The target is a thioredoxin domain-containing protein from Alistipes.

Target sequence: MKRLLLLVAAAAFAACGNNPRKTVADRQQDDCVEVLCFYGAKRCATCIAIETGVKEVVETDFAGQVGAGEVYFRIIDIAKPENEALADRYEVTWSALLLNKWRDGKETVTDLTQFAFANARTNPEQFKAELCAEIRKQLGE

Starting nanobody (VHH), numbered sequentially along the chain: QLQLVESGGGLVQAGGSMRLSCAASRNIEGFNVGWHRQAPGKQRELVAKIYIDSTDYADSVKGRFTISRDNTKNTVYLQMNSLKVEDTAVYYCAAGVTDDEFSYWGQGTQVTVSS

Predicted complex (target, then binder):
């Protein structure tokens, strides 16, 4: 006599609740490149230059890929409680610039923070050109 | 260029419902999209925004308005329920790569709520 216990499925419905702060990583794991700008409460002139340069590259060179869901751009305030899990996931405690490549459900993080701080304010055209090239490389171009 | 065209505005009685549509000329899946409104003599204000599955609303419309998207149609919707005279405004669809600065704007659609 075989008795089937099927009471375990109820937990799956609770896992379907969405938090409005979910990342692309917390959803379906489609191949893409995420451009992640993390900021704290203190915004220096260099921090502003990084954000400005990254935004310009994404808008100018990758609008098509953004539309198609191949490139995502996120500016993340690490001081907000809803972003704590995301900042912890990438071990970010201050300003950072990351590229996160998703392929076959796996992420590969490239940390551009030092490069951005060295170049975004003092060499903005070089910063944008190198950032654009790195994003294209990660898209497989 | 990304072009946005609003539709669905018009005259509605207070307490009524209306759905606005924002049709995009191309795929907008990775864009931040927002609905803004401007009432006569007032500053333009963000009403609702959507990014992927994340939504946010102005306090004045929470529980009455719902933003949604259909990426297969390149369209974002604003469902407006329990409309008030104070909701009378020109409604604009806007899109951008960030959620705090929108680079692409529609021409707007008038919504008039009569008592």
């Amino acid at each position: 006599m075989k008795r089937l216990l099927l009471l375990v499925a109820a937990a799956a419905f609770a896992a379907c609740g969405n938090n409005p702060r979910k990342t692309v990583a917390d959803r379906q794991q489609d191949d893409c490149v995420e451009v992640l700008c993390f900021y704290g409460a203190k915004r220096c002139a260099t921090c502003i230059a990084i954000e400005t340069g990254v935004k310009e590259v994404v808008e100018t060179d990758f609008a098509g890929q953004v539309g198609a869901g191949e490139v995502y751009f996120r500016i993340i305030d690490i001081a907000k409680p809803e972003n704590e899990a995301l900042a912890d996931r990438y071990e970010v405690t201050w300003s950072a610039l990351l590229l996160n490549k998703w392929r076959d459900g796996k992420e590969t993080v490239t940390d551009l923070t030092q490069f951005a701080f060295a170049n975004a304010r003092t060499n903005p055209e070089q910063f944008k050109a190198e950032l654009c090239a790195e994003i294209r490389k990660q898209l497989g171009e | 260029q990304l072009q946005l065209v609003e539709s669905g505005g018009g005259l509605v009685q207070a307490g009524g419902s209306m759905r606005l549509s924002c049709a995009a000329s191309r795929n907008i899946e990775g864009f931040n999209v927002g609905w803004h409104r401007q009432a006569p003599g007032k500053q333009r204000e963000l009403v609702a925004k959507i990014y992927i599955d994340s939504t946010d609303y102005a306090d004045s419309v929470k529980g009455r308005f719902t933003i949604s998207r259909d990426n297969t149609k390149n369209t974002v919707y604003l469902q407006m329920n329990s409309l008030k005279v104070e909701d009378t405004a020109v409604y604009y669809c806007a899109a951008g790569v960030t959620d705090d600065e929108f680079s692409y704007w529609g021409q707007g659609t008038q919504v008039t709520v009569s008592s």

All structures and changes in binding described here were predicted by computation, and none was measured.

## Mutant 1: E101D

The CDR3 replacement E101D sharply lowered predicted affinity. E101 had formed a salt bridge with target K55, whereas the mutant had no reliable pose. Aspartate keeps the charge but is one carbon shorter, so reach may have mattered in this version of the loop.

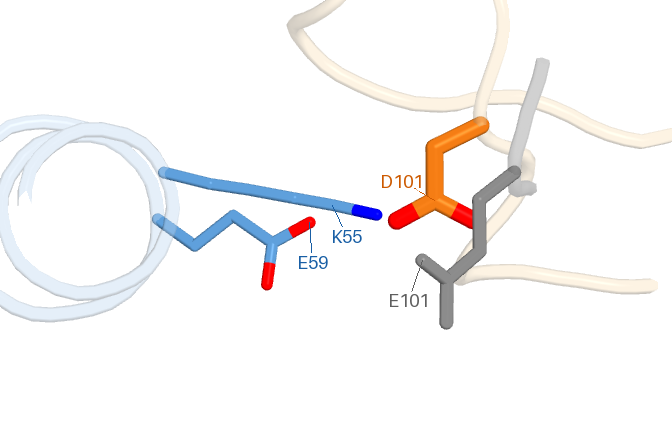
E101D laid onto the earlier pose, with the old side chain gray, the new one orange and target K55 and E59 blue. Throughout, dashed lines are the polar contacts of just the one model drawn; the discussion ignores those that don't recur across predictions.

## Mutant 2: S54D

With S54D in CDR2, predicted affinity hardly moved. Serine had only grazed target P20 and R21, and aspartate merely brushed R21, apparently too lightly to benefit from the opposite charge. The starting sequence remained the working design.

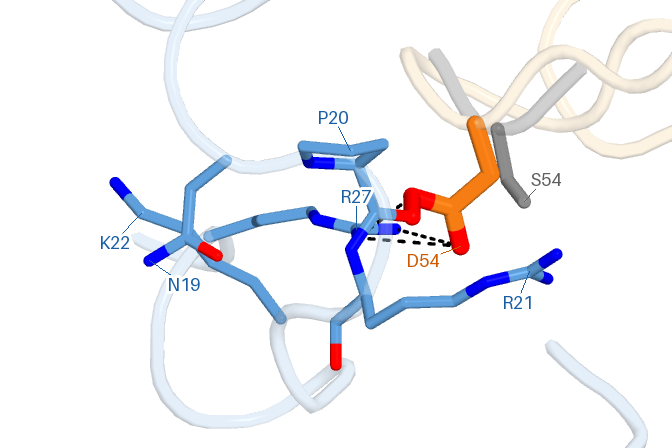
S54D with target P20, R21 and nearby residues.

## Mutant 3: D100N

The modelled interface deteriorated with D100N in CDR3. D100 had sat near the like charge of target E51, yet neutral asparagine left the binding pose uncertain. Removing a repulsion would normally help, so the contacts did not explain this result.

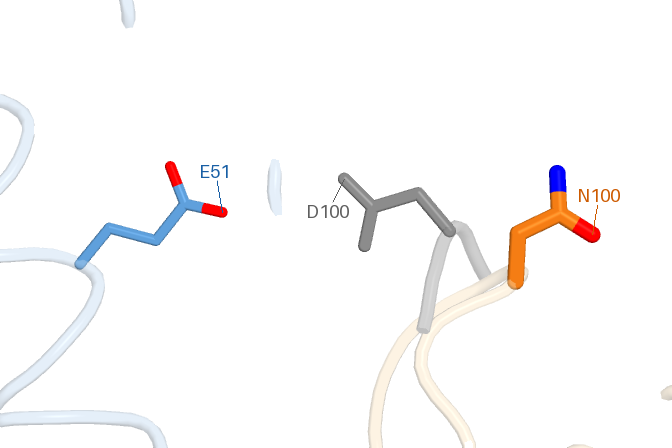
D100N beside target E51.

## Mutant 4: D53G

D53G in CDR2 left predicted affinity about the same and was not kept. Neither residue made steady contact with the target. Elsewhere, binder T98 lost its packing on target K55 and binder D100 was no longer close to target E51, changes that may have offset each other.

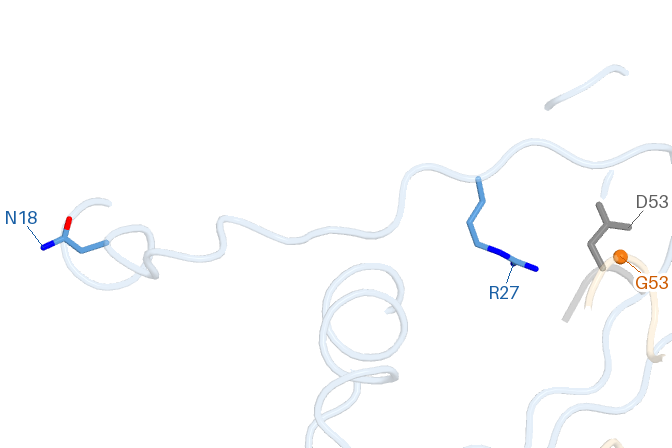
D53G with target N18 and R27.

## Mutant 5: G30V

G30V in CDR1 was expected to reduce affinity greatly. The glycine backbone had hydrogen-bonded to the backbone of target V66, and the mutant could not be placed with confidence. Such a close approach probably left little room for a branched side chain.

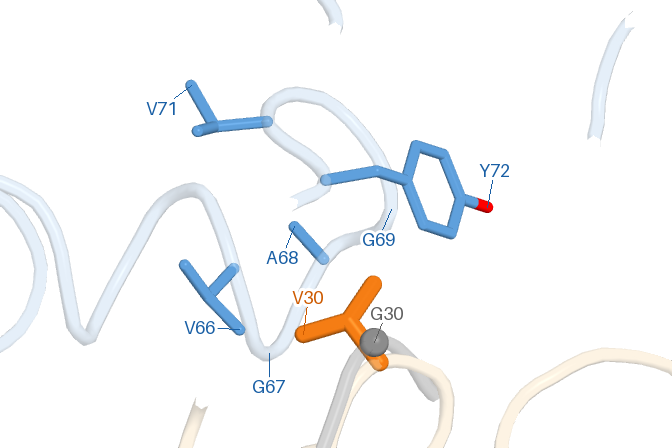
G30V laid onto the earlier pose, near target V66, G67, A68 and G69.

## Mutant 6: E29R

Predicted affinity rose with E29R in CDR1. Arginine preserved the backbone hydrogen bond to target G67 and added packing against A68 and G69, where a target helix runs into a loop. Its long side chain may have covered this surface better, though the charge reversal could also have contributed. R29 entered the working design.

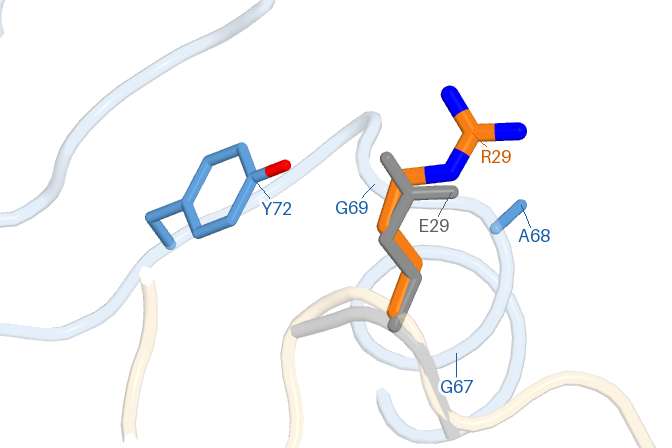
E29R with target G67, A68, G69 and Y72.

## Mutant 7: S103F

After S103F in CDR3, the modelled interface deteriorated badly. Serine had hydrogen-bonded to target E59, and no dependable pose emerged with phenylalanine. The ring cannot make that bond and was probably too bulky and nonpolar for this charged patch.

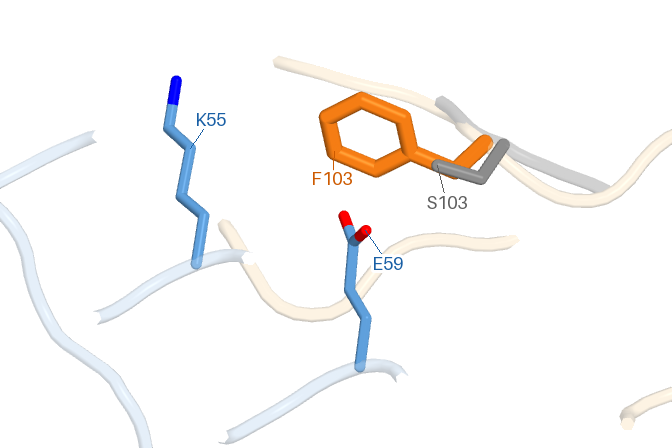
S103F beside target K55 and E59.

## Mutant 8: F31S

F31S in CDR1 brought a steep fall in predicted affinity. Phenylalanine had rested against target V66 and G67, while the mutant lacked a well-defined pose. Small, polar serine likely could not replace the ring's broad contact with the helix.

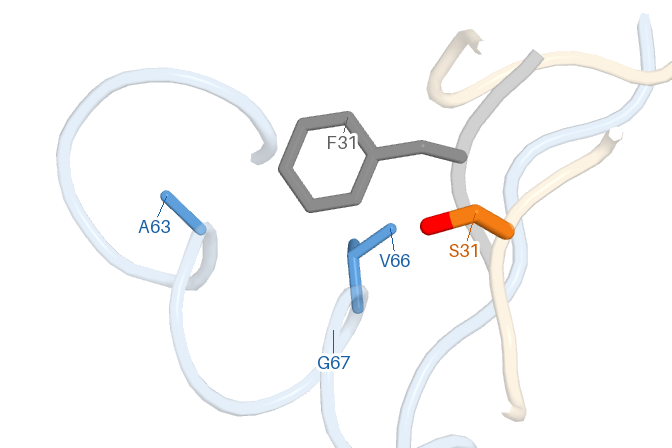
F31S with target A63, V66 and G67.

## Mutant 9: D100T

The modelled interface improved with D100T in CDR3, which joined the working design. Threonine removed the negative charge near target E51 and made no steady contact itself. Asparagine had also removed that charge but fared worse than aspartate, so threonine's branched shape may have suited the loop.

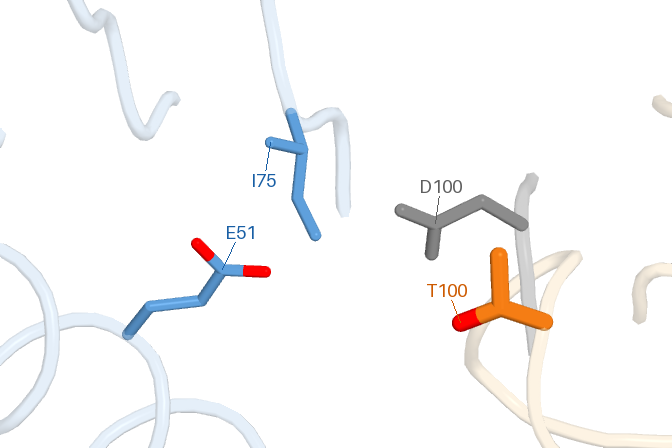
D100T with target E51 and I75.

## Mutant 10: G30Y, F31V, T98I and E101S

Combining G30Y and F31V in CDR1 with T98I and E101S in CDR3 lowered predicted affinity drastically, leaving no trustworthy pose. Previously, G30 had bonded to the backbone of target V66, and F31 had covered target A63, V66 and G67. T98 had touched target K55, F73 and I75, while E101 had formed a salt bridge with K55. Losing glycine was a plausible cause, given G30V, but no single replacement could be blamed.

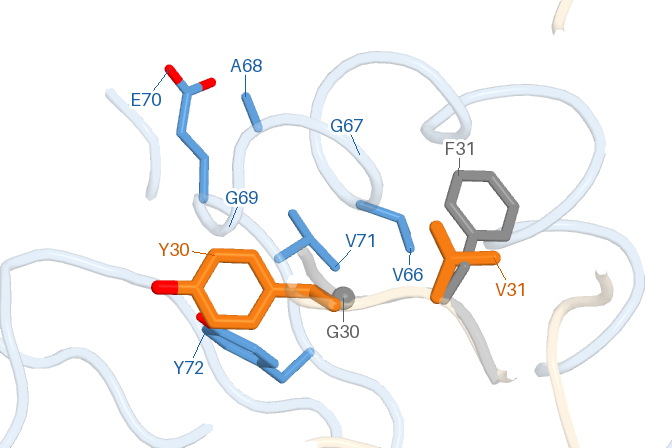
G30Y and F31V laid onto the earlier pose, with target residues V66 through Y72.

## Mutant 11: F31Y

F31Y in CDR1 was expected to enhance affinity and was carried forward. Tyrosine retained the ring's packing on target V66 and G67, and the packing on A63 gave way to a hydrogen bond with its backbone. The added hydroxyl probably supplied a polar contact while preserving the aromatic surface that serine had lacked.

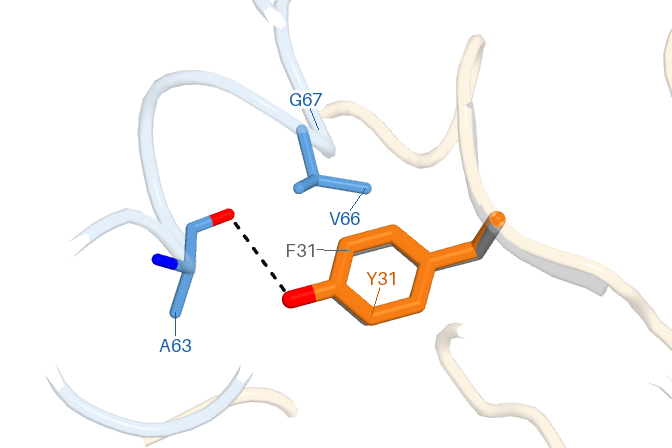
F31Y beside target A63, V66 and G67.

## Mutant 12: R29K

Predicted affinity held steady with R29K in CDR1, and the working design kept arginine. Lysine made the same backbone bond to target G67 and the same contacts with A68 and G69, suggesting that either long, positive side chain would serve. Packing of binder V97 on target F73 and binder T98 on target K55 disappeared without evident cost.

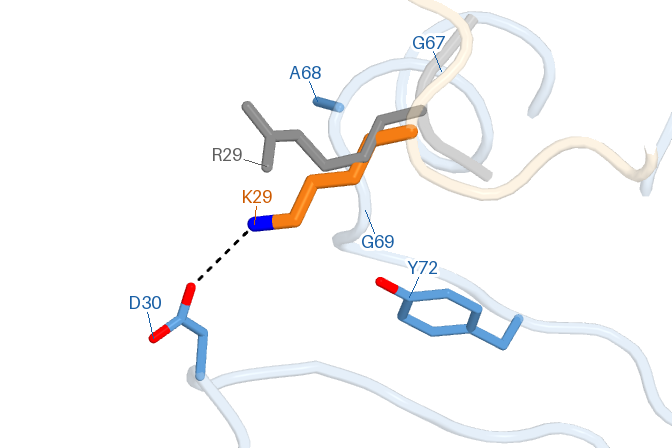
R29K with target D30, G67, A68, G69 and Y72.

## Mutant 13: V97Y

V97Y in CDR3 caused a severe deterioration of the modelled interface. Valine had nestled among target V58, E59, V66 and F73, between helical residues and a strand. The mutant had no convincing pose, most likely because tyrosine was too large for this mostly hydrophobic space.

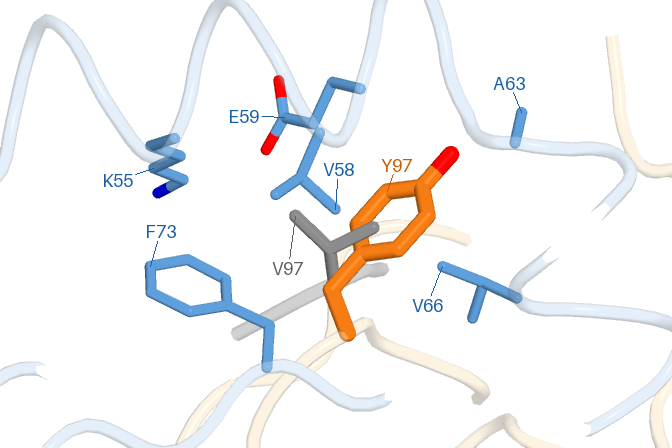
V97Y among target K55, V58, E59, A63, V66 and F73.

## Mutant 14: N27D, R29K, T98V and E101D

Together, N27D and R29K in CDR1 and T98V and E101D in CDR3 raised predicted affinity, and all four entered the working design. In CDR1, D27 still touched target G67 but no longer A68, and K29 kept arginine's contacts. In CDR3, V98 exchanged target K55 for R74 while staying against F73 and I75, and D101 retained the salt bridge to K55 without glutamate's packing.

Binder V97 lost contact with target F73, but the unchanged binder D99 gained packing and a salt bridge with target R74, plus a hydrogen bond to the I75 backbone. This suggested that CDR3 had settled closer to the target strand, although no one replacement could be credited. E101D, so damaging alone, was tolerated among these different neighbours.

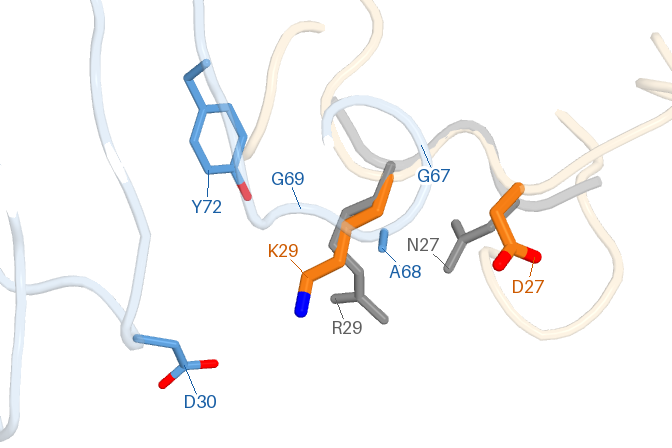
R29K and N27D with target D30, G67, A68, G69 and Y72.

## Mutant 15: I52W

I52W in CDR2 made little difference to predicted affinity and was not adopted. Tryptophan kept the contact with target Y72 and also reached Q29. Binder T100 gained packing on target I75 and binder Y104 a hydrogen bond to target E59, but binder Y31 lost its bond to target A63. These gains and losses may have balanced.

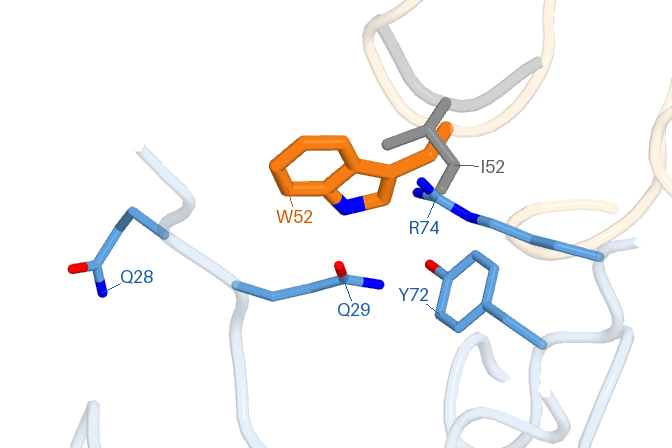
I52W with target Q28, Q29, Y72 and R74.

## Mutant 16: D99V

Predicted affinity fell heavily with D99V in CDR3. Aspartate had packed and formed a salt bridge with target R74 and hydrogen-bonded to the I75 backbone, whereas valine made no lasting contact. Binder V98 also lost touch with R74, although binder D101 gained packing on target K55. A nonpolar side chain apparently could not hold this part of the loop against the strand.

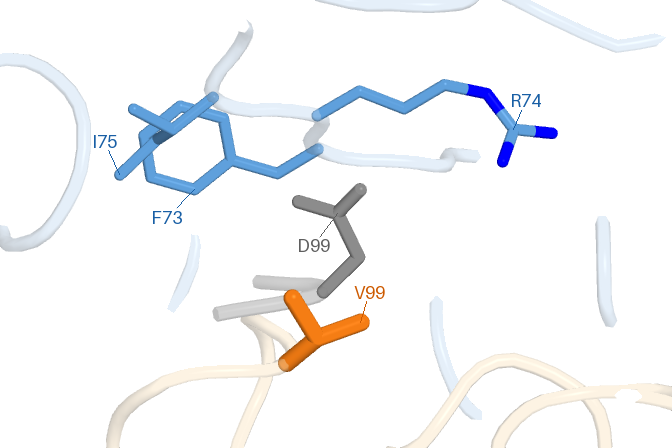
D99V beside target F73, R74 and I75.

## Mutant 17: V98F

A large reduction in affinity was expected from V98F in CDR3. Valine had lain against target F73, R74 and I75, and the mutant's placement became uncertain. The bulky ring probably kept the loop from approaching the strand.

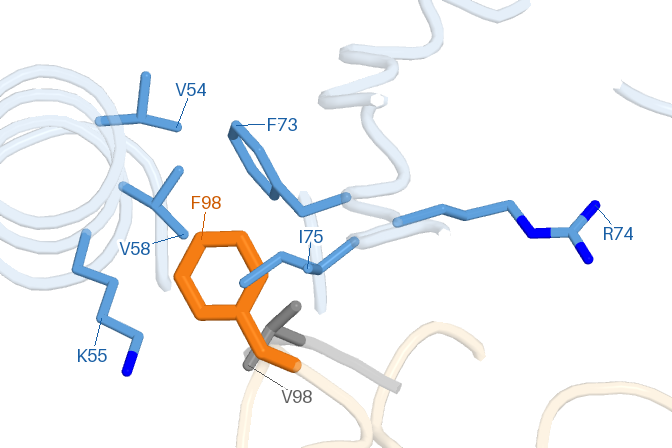
V98F with target V54, K55, V58, F73, R74 and I75.

## Mutant 18: V98S

With V98S in CDR3, the modelled interface improved, and serine was kept. It still touched target F73 and I75, though no longer R74, while binder Y104 gained packing and a hydrogen bond with target E59.

Other changes looked unfavorable: the salt bridges from binder D99 and D101 to target R74 and K55 vanished, D101 came near the like charge of target E59, and binder V97 left target V66. The smaller residue may have let the loop settle better, but the contacts did not fully explain the gain.

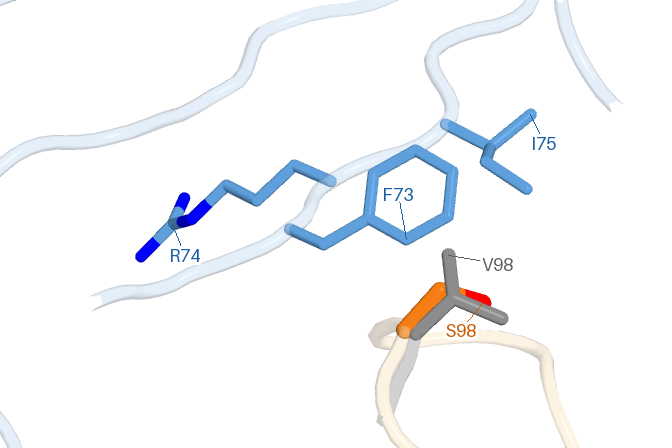
V98S beside target F73, R74 and I75.

## What the predictions favor

Mutant 18 was the best design overall, with predicted affinity far above that of the start and a confidently modelled interface. It carried N27D, E29K, F31Y, T98S, D100T and E101D.

Final sequence: QLQLVESGGGLVQAGGSMRLSCAASRDIKGYNVGWHRQAPGKQRELVAKIYIDSTDYADSVKGRFTISRDNTKNTVYLQMNSLKVEDTAVYYCAAGVSDTDFSYWGQGTQVTVSS

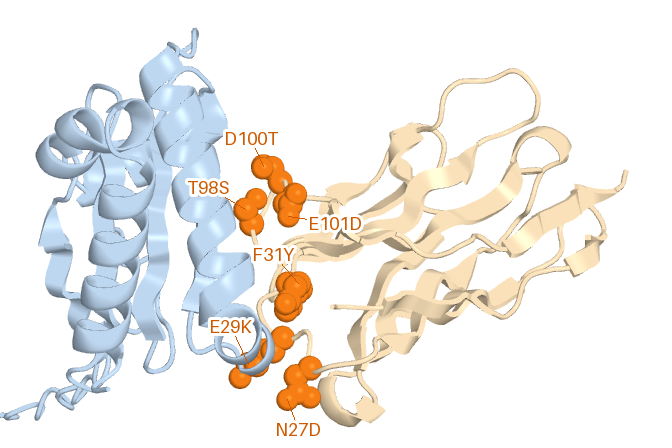
The final complex, with the target pale blue, the binder pale orange and side chains that differ from the start as orange spheres.

In CDR1, the predictions favored a close fit around target V66 to G69: a long, positive side chain at 29, glycine at 30 and an aromatic ring at 31. Tyrosine was the preferred ring, although its bond to target A63 was absent from the final model. In CDR2, Y51 and I52 met the target strand at Y72 to R74, and the replacements tried at binder positions 52 to 54 offered no advantage.

In CDR3, the favored residues were compact valine at 97 against target V58 and E59, a small side chain at 98, aspartate at 99 along the strand, and threonine at 100. Binder S103 and Y104 ended up hydrogen-bonded to target K55 and E59, respectively. The choice at 101 depended on context, and the best design did without its salt bridge.

The predictions argued against adding bulk at binder positions 30, 97, 98 and 103, removing the ring at 31, or exchanging D99 for a nonpolar residue such as valine.